Target, DNA repair protein RadC (possibly a single domain of it): MKTEKYYSKIGELPKNERPRELLFEHGPEYLSDQQLIAIMLGSGTRGNDVMKLSEAVLEIYQKNPVEIIEPDRFCDIDGLGAAKAAQLSAALEFARRRMMPSTKRISSPADAVPLLFHYASCRKEHFLCISLNGAHEVIAVRVVSIGTLNRTLVHPREVFTDPLADTANGIICAHNHPSGNTEPSREDIELTERLREAGILLGINLLDHLIISETGYYSFLENGLL

Starting binder, a nanobody of 117 residues: QVQLVESGGGLVQSGDSLRLSCTASGRTSSLYSMGWYRQAPGKRRELVADIFRGGNTKYADSVKGRFTISRDNTKDTVYLQMNSLKPEDTAVYYCNAKSYFDREEYWGKGTQVTVSS

Predicted structure:
């Protein structure tokens, strides 16, 4: 692979630091987002090595948290031409089809948990909200709060502001416990009741509350608490 | 669509046992609870027992200690073991299932249980 005016290449890195070699050795989940993008791009361009191009692509996602697949969004990156934009766009579209082949529709906790799984191992509690339309399709997945949760500070207005703007028909709330224990606390139960009551008043049903971990989940509805 | 088929009802004497079963078919993966209700002549339909997908159970006070609900998730089947039956347990027993997302309830046709003294 070629980079920069000195013809620098990823091949000049030690073998155990090259993105493709790391992928074969440890699997794709071992790599950073930048390293994954670097493999998808394959090489740099004149004046821009592949790691620099990959960083620029990653910054687009950091500024725009929605899925960005259209090649026009990448063509403005200096040194990333139409061919690489098309490569990236095609790879991302194929992955999107394979990762969500059936639909964004939620009919059970098993459909919702994959949308939240990357929060399961977080060291801080993340309180999350999935907005759903009348067909039970996902409108958005949002982080409502981060950090050691004070359940009295997770107020219904913070949870429901964005779902109201979405014209959501219902929501699913979720959070992780850093301990990995999925049993609800008394505070979780009390919060859930407050959110349920607010949802009734606002016409946006609280469909479930999920506590997630790396090993599984707890559903309030499946356990008779909602 | 979910369909529920009950079996196991019949005529028994006071003190006997019966086991009801209910098998669900159709889109059963969305069900979060299944259970049993009963309706005696001239009375309202009342809950007997529920079992939730998470394993928790609920019982009417009148059947606690005598009835046990259980679930075979591999066959989408729930069972109601009814021990120490009394004449006041005489009713039509209906299987019920609740769907996660639509909040719909599904009902079986019912099975008659008659307990003679």
């Amino acid at each position: 692979m070629k980079t920069e005016k000195y013809y620098s290449k990823i091949g000049e890195l030690p073998k155990n630091e090259r993105p493709r070699e790391l992928l074969f050795e440890h699997g794709p989940e071992y790599l950073s987002d930048q390293q994954l993008i670097a493999i998808m791009l394959g090489s740099g361009t004149r004046g821009n090595d592949v790691m620099k191009l990959s960083e620029a692509v990653l910054e687009i996602y950091q500024k725009n948290p929605v899925e960005i697949i259209e090649p026009d969004r990448f063509c403005d990156i200096d040194g990333l031409g139409a061919a690489k934009a098309a490569q990236l766009s095609a790879a991302l579209e194929f992955a999107r089809r394979r990762m969500m082949p059936s639909t964004k529709r939620i009919s059970s906790p098993a459909d919702a948990v994959p949308l939240l799984f990357h929060y399961a191992s977080c060291r801080k509690e993340h309180f999350l909200c999935i907005s759903l339309n009348g067909a039970h399709e996902v409108i958005a997945v949002r982080v409502v709060s981060i950090g050691t949760l004070n359940r009295t500070l997770v107020h219904p207005r913070e949870v429901f502001t964005d779902p109201l703007a979405d014209t959501a028909n219902g929501i699913i709330c979720a959070h992780n416990h850093p301990s990995g224990n999925t049993e609800p606390s008394r505070e979780d139960i009390e919060l859930t009741e407050r959110l349920r009551e607010a949802g009734i008043l606002l016409g946006i049903n609280l469909l479930d509350h999920l506590i997630i971990s790396e090993t599984g989940y707890y559903s309030f509805l499946e356990n008779g608490l909602l | 669509q979910v369909q529920l088929v009950e079996s196991g009802g019949g005529l028994v004497q006071s003190g006997d046992s019966l086991r009801l079963s209910c098998t669900a078919s159709g889109r059963t993966s969305s069900l979060y609870s299944m259970g049993w209700y009963r309706q005696a002549p001239g009375k309202r339909r009342e809950l007997v027992a529920d079992i939730f997908r998470g394993g928790n159970t609920k019982y009417a006070d009148s059947v606690k200690g005598r009835f046990t609900i259980s679930r075979d998730n591999t066959k989408d089947t729930v069972y109601l073991q009814m021990n120490s039956l009394k004449p006041e347990d005489t009713a039509v027993y209906y299987c019920n299932a609740k769907s996660y997302f639509d909040r719909e309830e599904y009902w079986g046709k019912g099975t008659q249980v008659t307990v003679s003294s």

The site combined the target's P109 and L221–N223, in helices, with strand residues such as D208 and the loop segments R105–S108, H136, L206–L207 and G224. The nanobody's CDR1 and CDR2 met the L221–G224 stretch, while CDR3 reached toward S107, H136 and L207. Numbering ran sequentially along each chain rather than by an antibody scheme; residues cited here up to 103 belong to the binder, and those from 105 onward to the target.

All structures and binding effects were predicted by computation, and none was measured in the laboratory. Each trial was compared with the reference, the best design up to that point.

Trial 1 made Y32K+F101T. In CDR1, Y32 had rested on the target's L221 and E222; in CDR3, F101 had touched I106, S107, H136 and L207. The variant was predicted to bind far worse, and it could not be placed reliably on the target. Removing two aromatic rings probably cost too much packing, although their shares could not be separated.

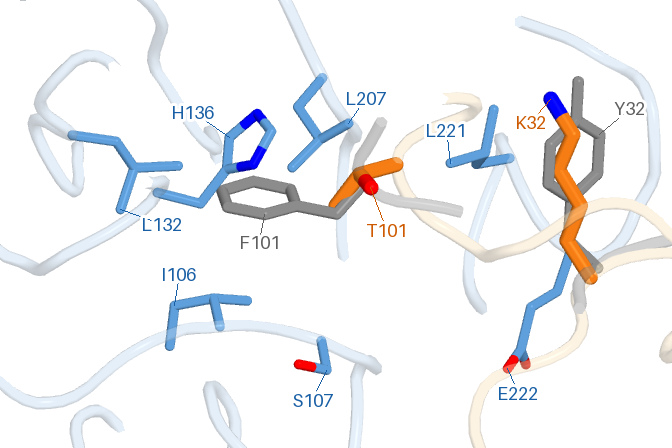
Y32K+F101T near target residues I106, H136, L207, L221 and E222, with old side chains in gray, new ones in orange and the target's residues in blue. These views use one predicted model apiece and draw its polar contacts as dashes; a bond that most other predictions lack is treated as absent in the text.

Trial 2 introduced F52N in CDR2, where the phenylalanine had lain against the target's N223 and G224. This change was expected to reduce affinity sharply, and no dependable binding mode emerged. Glycine leaves its backbone exposed, and a broad ring plausibly covered that surface better than a small amide could.

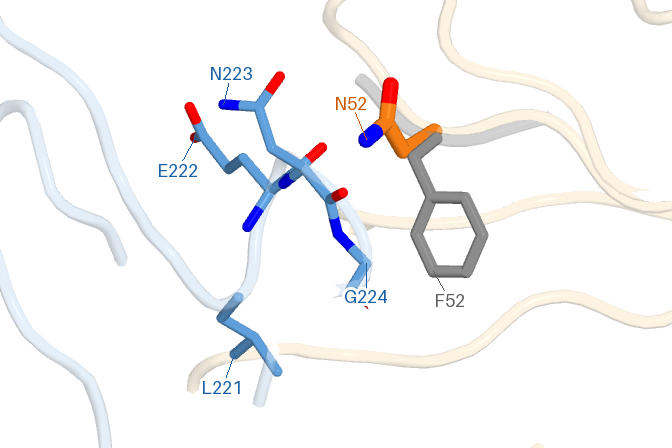
F52N laid onto the earlier design's pose, beside target residues N223 and G224.

In trial 3, Y32L replaced the ring that touched the target's L221 and E222. The prediction was for worse binding. Leucine kept both neighbors, but the binder shifted: F101 left S107 and met L221, while R103 contacted H136 and approached the like-charged R105. A branched side chain apparently seated the binder differently from a flat ring.

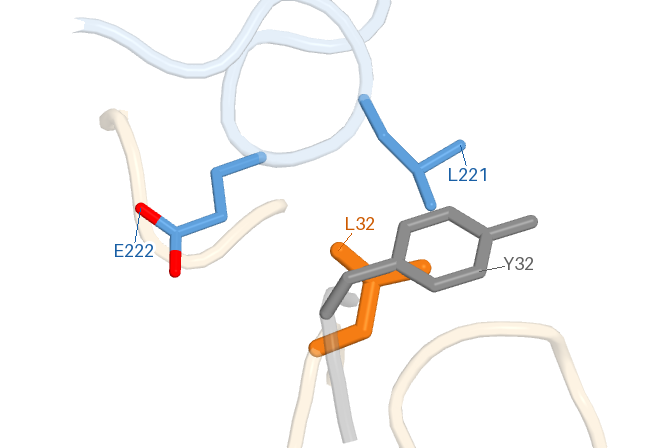
Y32L with target residues L221 and E222.

Trial 4 tested Y100L+R103Y in CDR3. Y100 had spanned the target's S107, S108, P109, D208 and L221, and R103 had hydrogen-bonded to the backbone of L207. The pair was expected to reduce affinity. L100 gave up S107 and D208 while reaching L207; Y103 touched L207 and N205, hydrogen-bonding to the latter. These gains seemingly did not repay the lost packing and backbone bond, but either change could have been responsible.

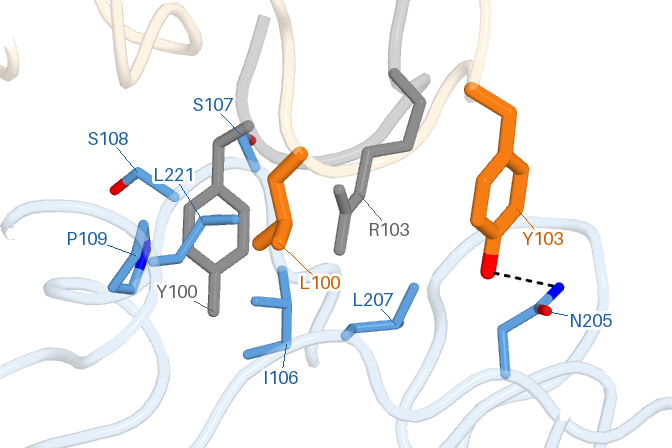
Y100L+R103Y among target residues S107, S108, P109, N205, L207 and L221.

Trial 5 made K98R at a CDR3 position with no lasting contact with the target. Predicted affinity was essentially unchanged. The arginine also stayed clear, as might be expected of a charge-preserving change away from the interface, and it was not retained.

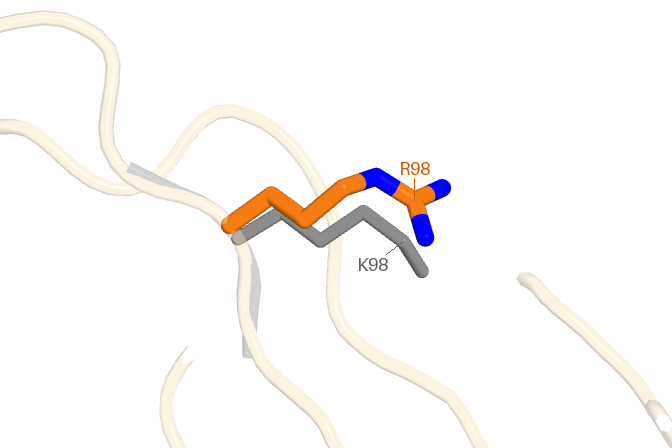
K98R, with no target residue near enough to be drawn.

Trial 6, F52V, replaced the ring over the target's N223 and G224 with a small hydrophobic group. Much worse binding was predicted, with no reliable placement of the binder. Together with the asparagine result, this suggested that the position needed the reach or flat face of phenylalanine, beyond mere hydrophobicity.

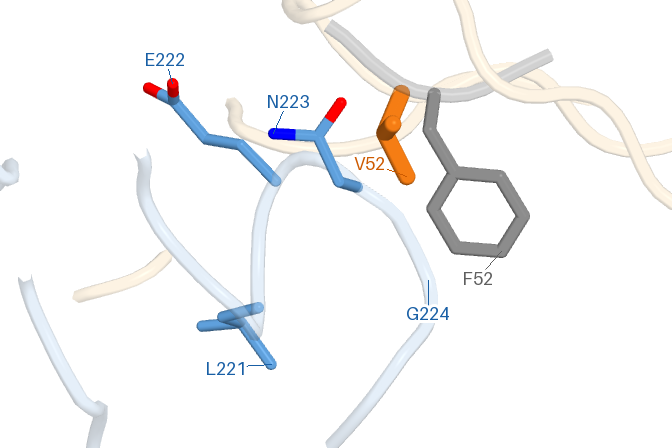
F52V beside the target's L221–G224 stretch.

Trial 7 combined N56D+D102K. N56, in CDR2, had hydrogen-bonded to the backbone of the target's N223, and D102, in CDR3, had only grazed H136. A large reduction in affinity was expected, and the modelled complex was uncertain. Aspartate lacks asparagine's side-chain hydrogen-bond donor, and lysine may have been repelled by the target's R105; neither explanation was tested alone.

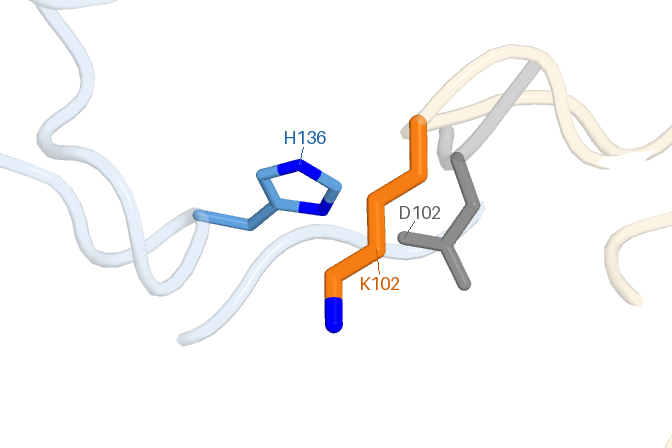
D102K with target residue H136.

Trial 8 made R53K+Y100Q. R53, in CDR2, had packed and formed a salt bridge with the target's E222, while Y100 had covered S107–P109, D208 and L221. This design was predicted to bind better and became the reference. K53 preserved the interactions with E222 and added a hydrogen bond between their backbones. Q100 touched L207 and L221 and bonded to the L207 backbone, and F101 spread onto S108 and P109. The slimmer glutamine may have made room for its neighbor, though the benefit could not be assigned to one change.

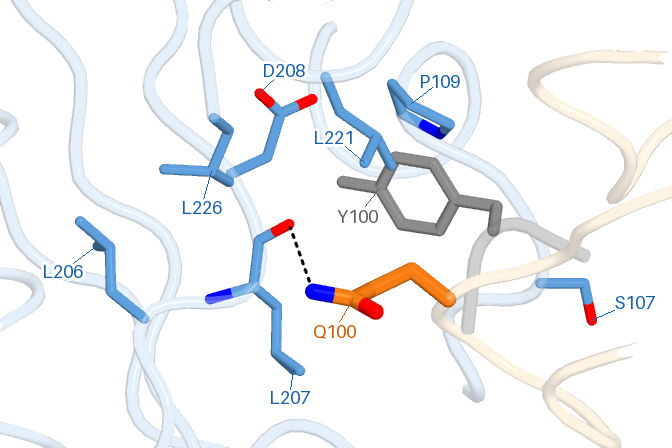
Y100Q near target residues S107, P109, L207, D208 and L221.

In trial 9, Y32S removed the ring from the target's L221 and E222 but kept a hydroxyl. The change was expected to reduce affinity greatly. Serine made no persistent contact, and F101 lost H136 while gaining L221. The short side chain probably could not bridge the gap to the target helix.

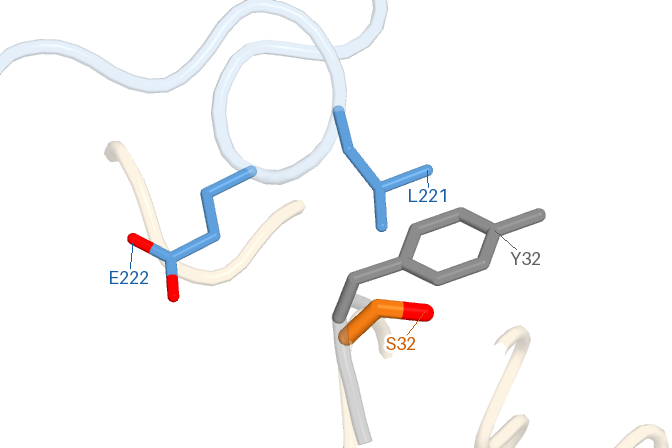
Y32S opposite target residues L221 and E222.

Trial 10 repeated Y32L on the new reference, in which tyrosine still lay against the target's L221 and E222. This time the variant was predicted to bind far worse, and its position on the target was unresolved. Both leucine trials pointed to a preference for a ring, although the contacts did not explain the larger penalty here.

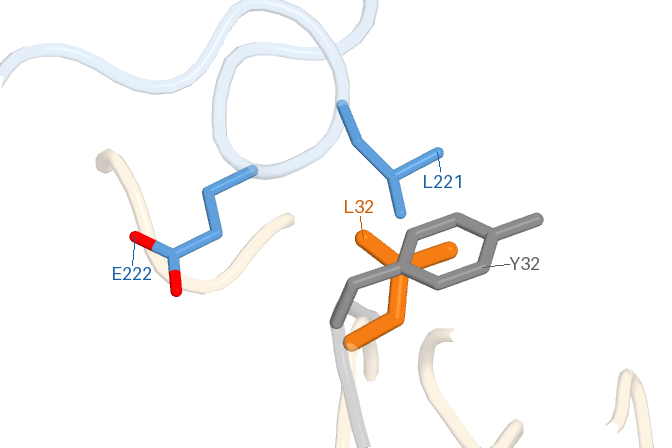
Y32L alongside target residues L221 and E222.

Trial 11 paired F52L+G54K in CDR2. F52 had covered the target's G224, and the backbone of G54 had hydrogen-bonded to that of E222. Predicted binding was much worse, and no trustworthy complex was obtained. Loss of the ring fitted the earlier results at position 52, but adding a side chain at 54 could also have distorted the close backbone approach.

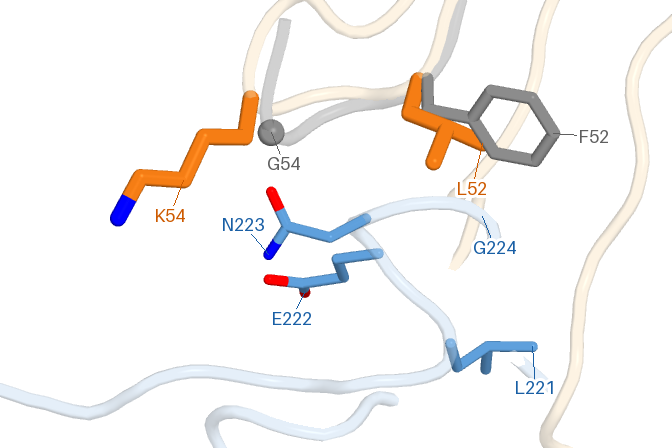
F52L+G54K laid onto the earlier design's pose, near target residues L221–G224.

Trial 12 made F101Q+D102W. F101 had packed against the target's I106–P109, H136, I172 and L207, with a backbone hydrogen bond to H136, which D102 only brushed. The combination was expected to reduce affinity. The binder moved, leaving Q101 in contact with S107 alone; W102 lay against R105, A135 and H136, and K58 gained a bond to the G224 backbone. The new contacts probably could not replace a ring set among hydrophobic residues, though the two changes were not separated.

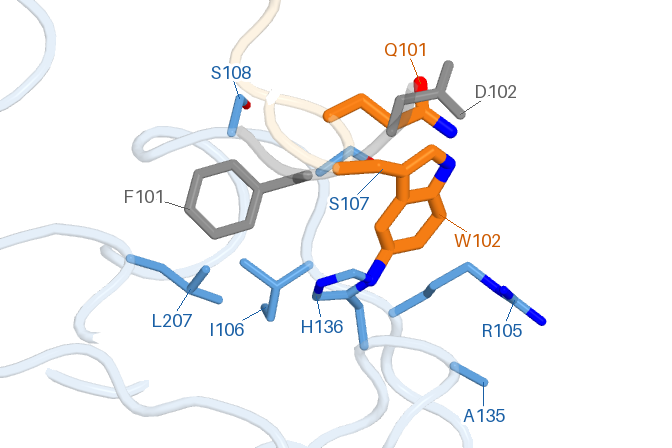
F101Q+D102W with target residues R105, I106, S107, A135, H136 and L207.

Trial 13, F101Y, added a hydroxyl to the ring lying among the target's I106–P109, H136, I172 and L207. It was expected to enhance affinity and was carried forward as the reference. Y101 kept most of that packing, exchanging H136 for D208 and L221, and hydrogen-bonded to D208 and, backbone to backbone, to S107. Q100 moved from L221 to E222, while R103 touched L207 and bonded to the L206 backbone. Tyrosine likely suited a largely hydrophobic pocket that also offered an acidic partner for its hydroxyl.

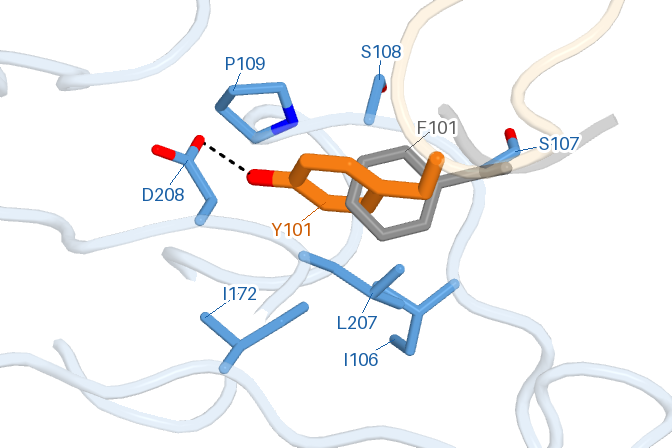
F101Y among target residues I106–P109, I172, L207 and D208.

Trial 14 introduced S30L+Q100Y. S30, in CDR1, had made no sustained contact; Q100 by then touched the target's S108, P109 and E222 and hydrogen-bonded to E222. Better binding was predicted, making this design the reference. The restored Y100 kept those interactions and added L221, while L30 only skimmed S107 and S108. Broader packing at position 100 was a plausible cause, but leucine may have contributed. Since trial 8 had made the opposite change at 100, the preference there might depend on the neighboring residues.

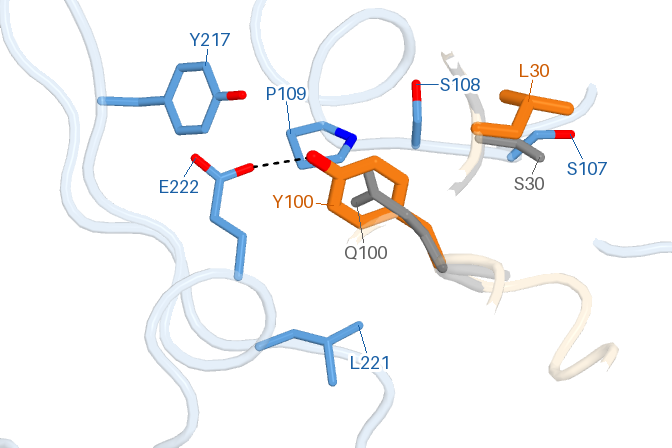
S30L+Q100Y near target residues S107, S108, P109, L221 and E222.

Trial 15 made Y32H, placing a smaller ring where tyrosine met the target's L221 and E222. The variant was predicted to bind about equally well, and the reference stood. Histidine kept both contacts, although D102 lost a hydrogen bond to H136. Its tolerance, unlike that of leucine or serine, suggested that a flat ring mattered more here than the tyrosine hydroxyl.

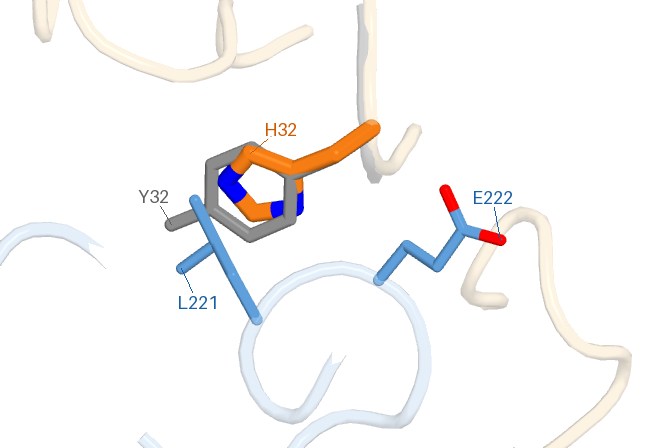
Y32H with target residues L221 and E222.

The best design overall came from trial 14. It differed from the start by S30L+R53K+F101Y, had a confidently modelled interface and was predicted to bind far better.

Final sequence: QVQLVESGGGLVQSGDSLRLSCTASGRTSLLYSMGWYRQAPGKRRELVADIFKGGNTKYADSVKGRFTISRDNTKDTVYLQMNSLKPEDTAVYYCNAKSYYDREEYWGKGTQVTVSS

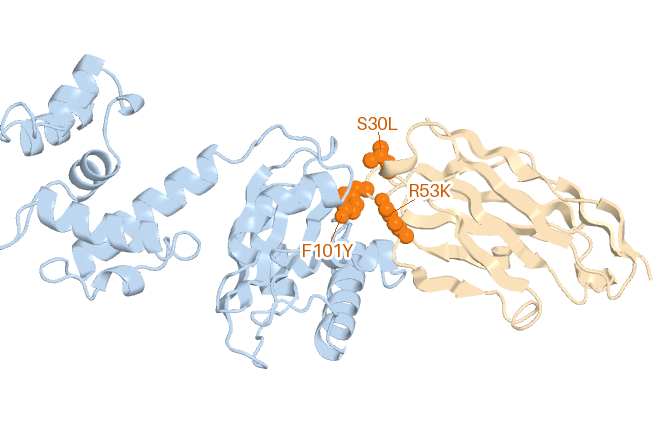
The final complex, with the target in pale blue, the binder in pale orange and side chains that differ from the start as orange spheres.

For this target, the predictions favored an interface carried by rings. The binder's position 101 did best with tyrosine, packing against the target's I106, P109, I172 and L207 while bonding to D208. Position 32 called for tyrosine or histidine against L221 and E222, and position 52 for phenylalanine over G224. Position 100 was more accommodating, with glutamine or tyrosine appearing in improved designs.

Around these rings, the favored design bonded G54, N56 and K58 to the target's E222–G224 backbone, paired D102 with R105 and H136, and rested R103 on L207, though none of these binder residues was varied alone. The predictions argued against small or aliphatic replacements at 32 and 52 and, less certainly because the changes came in pairs, against removing the ring at 101 or introducing new charges at 54, 56 and 102.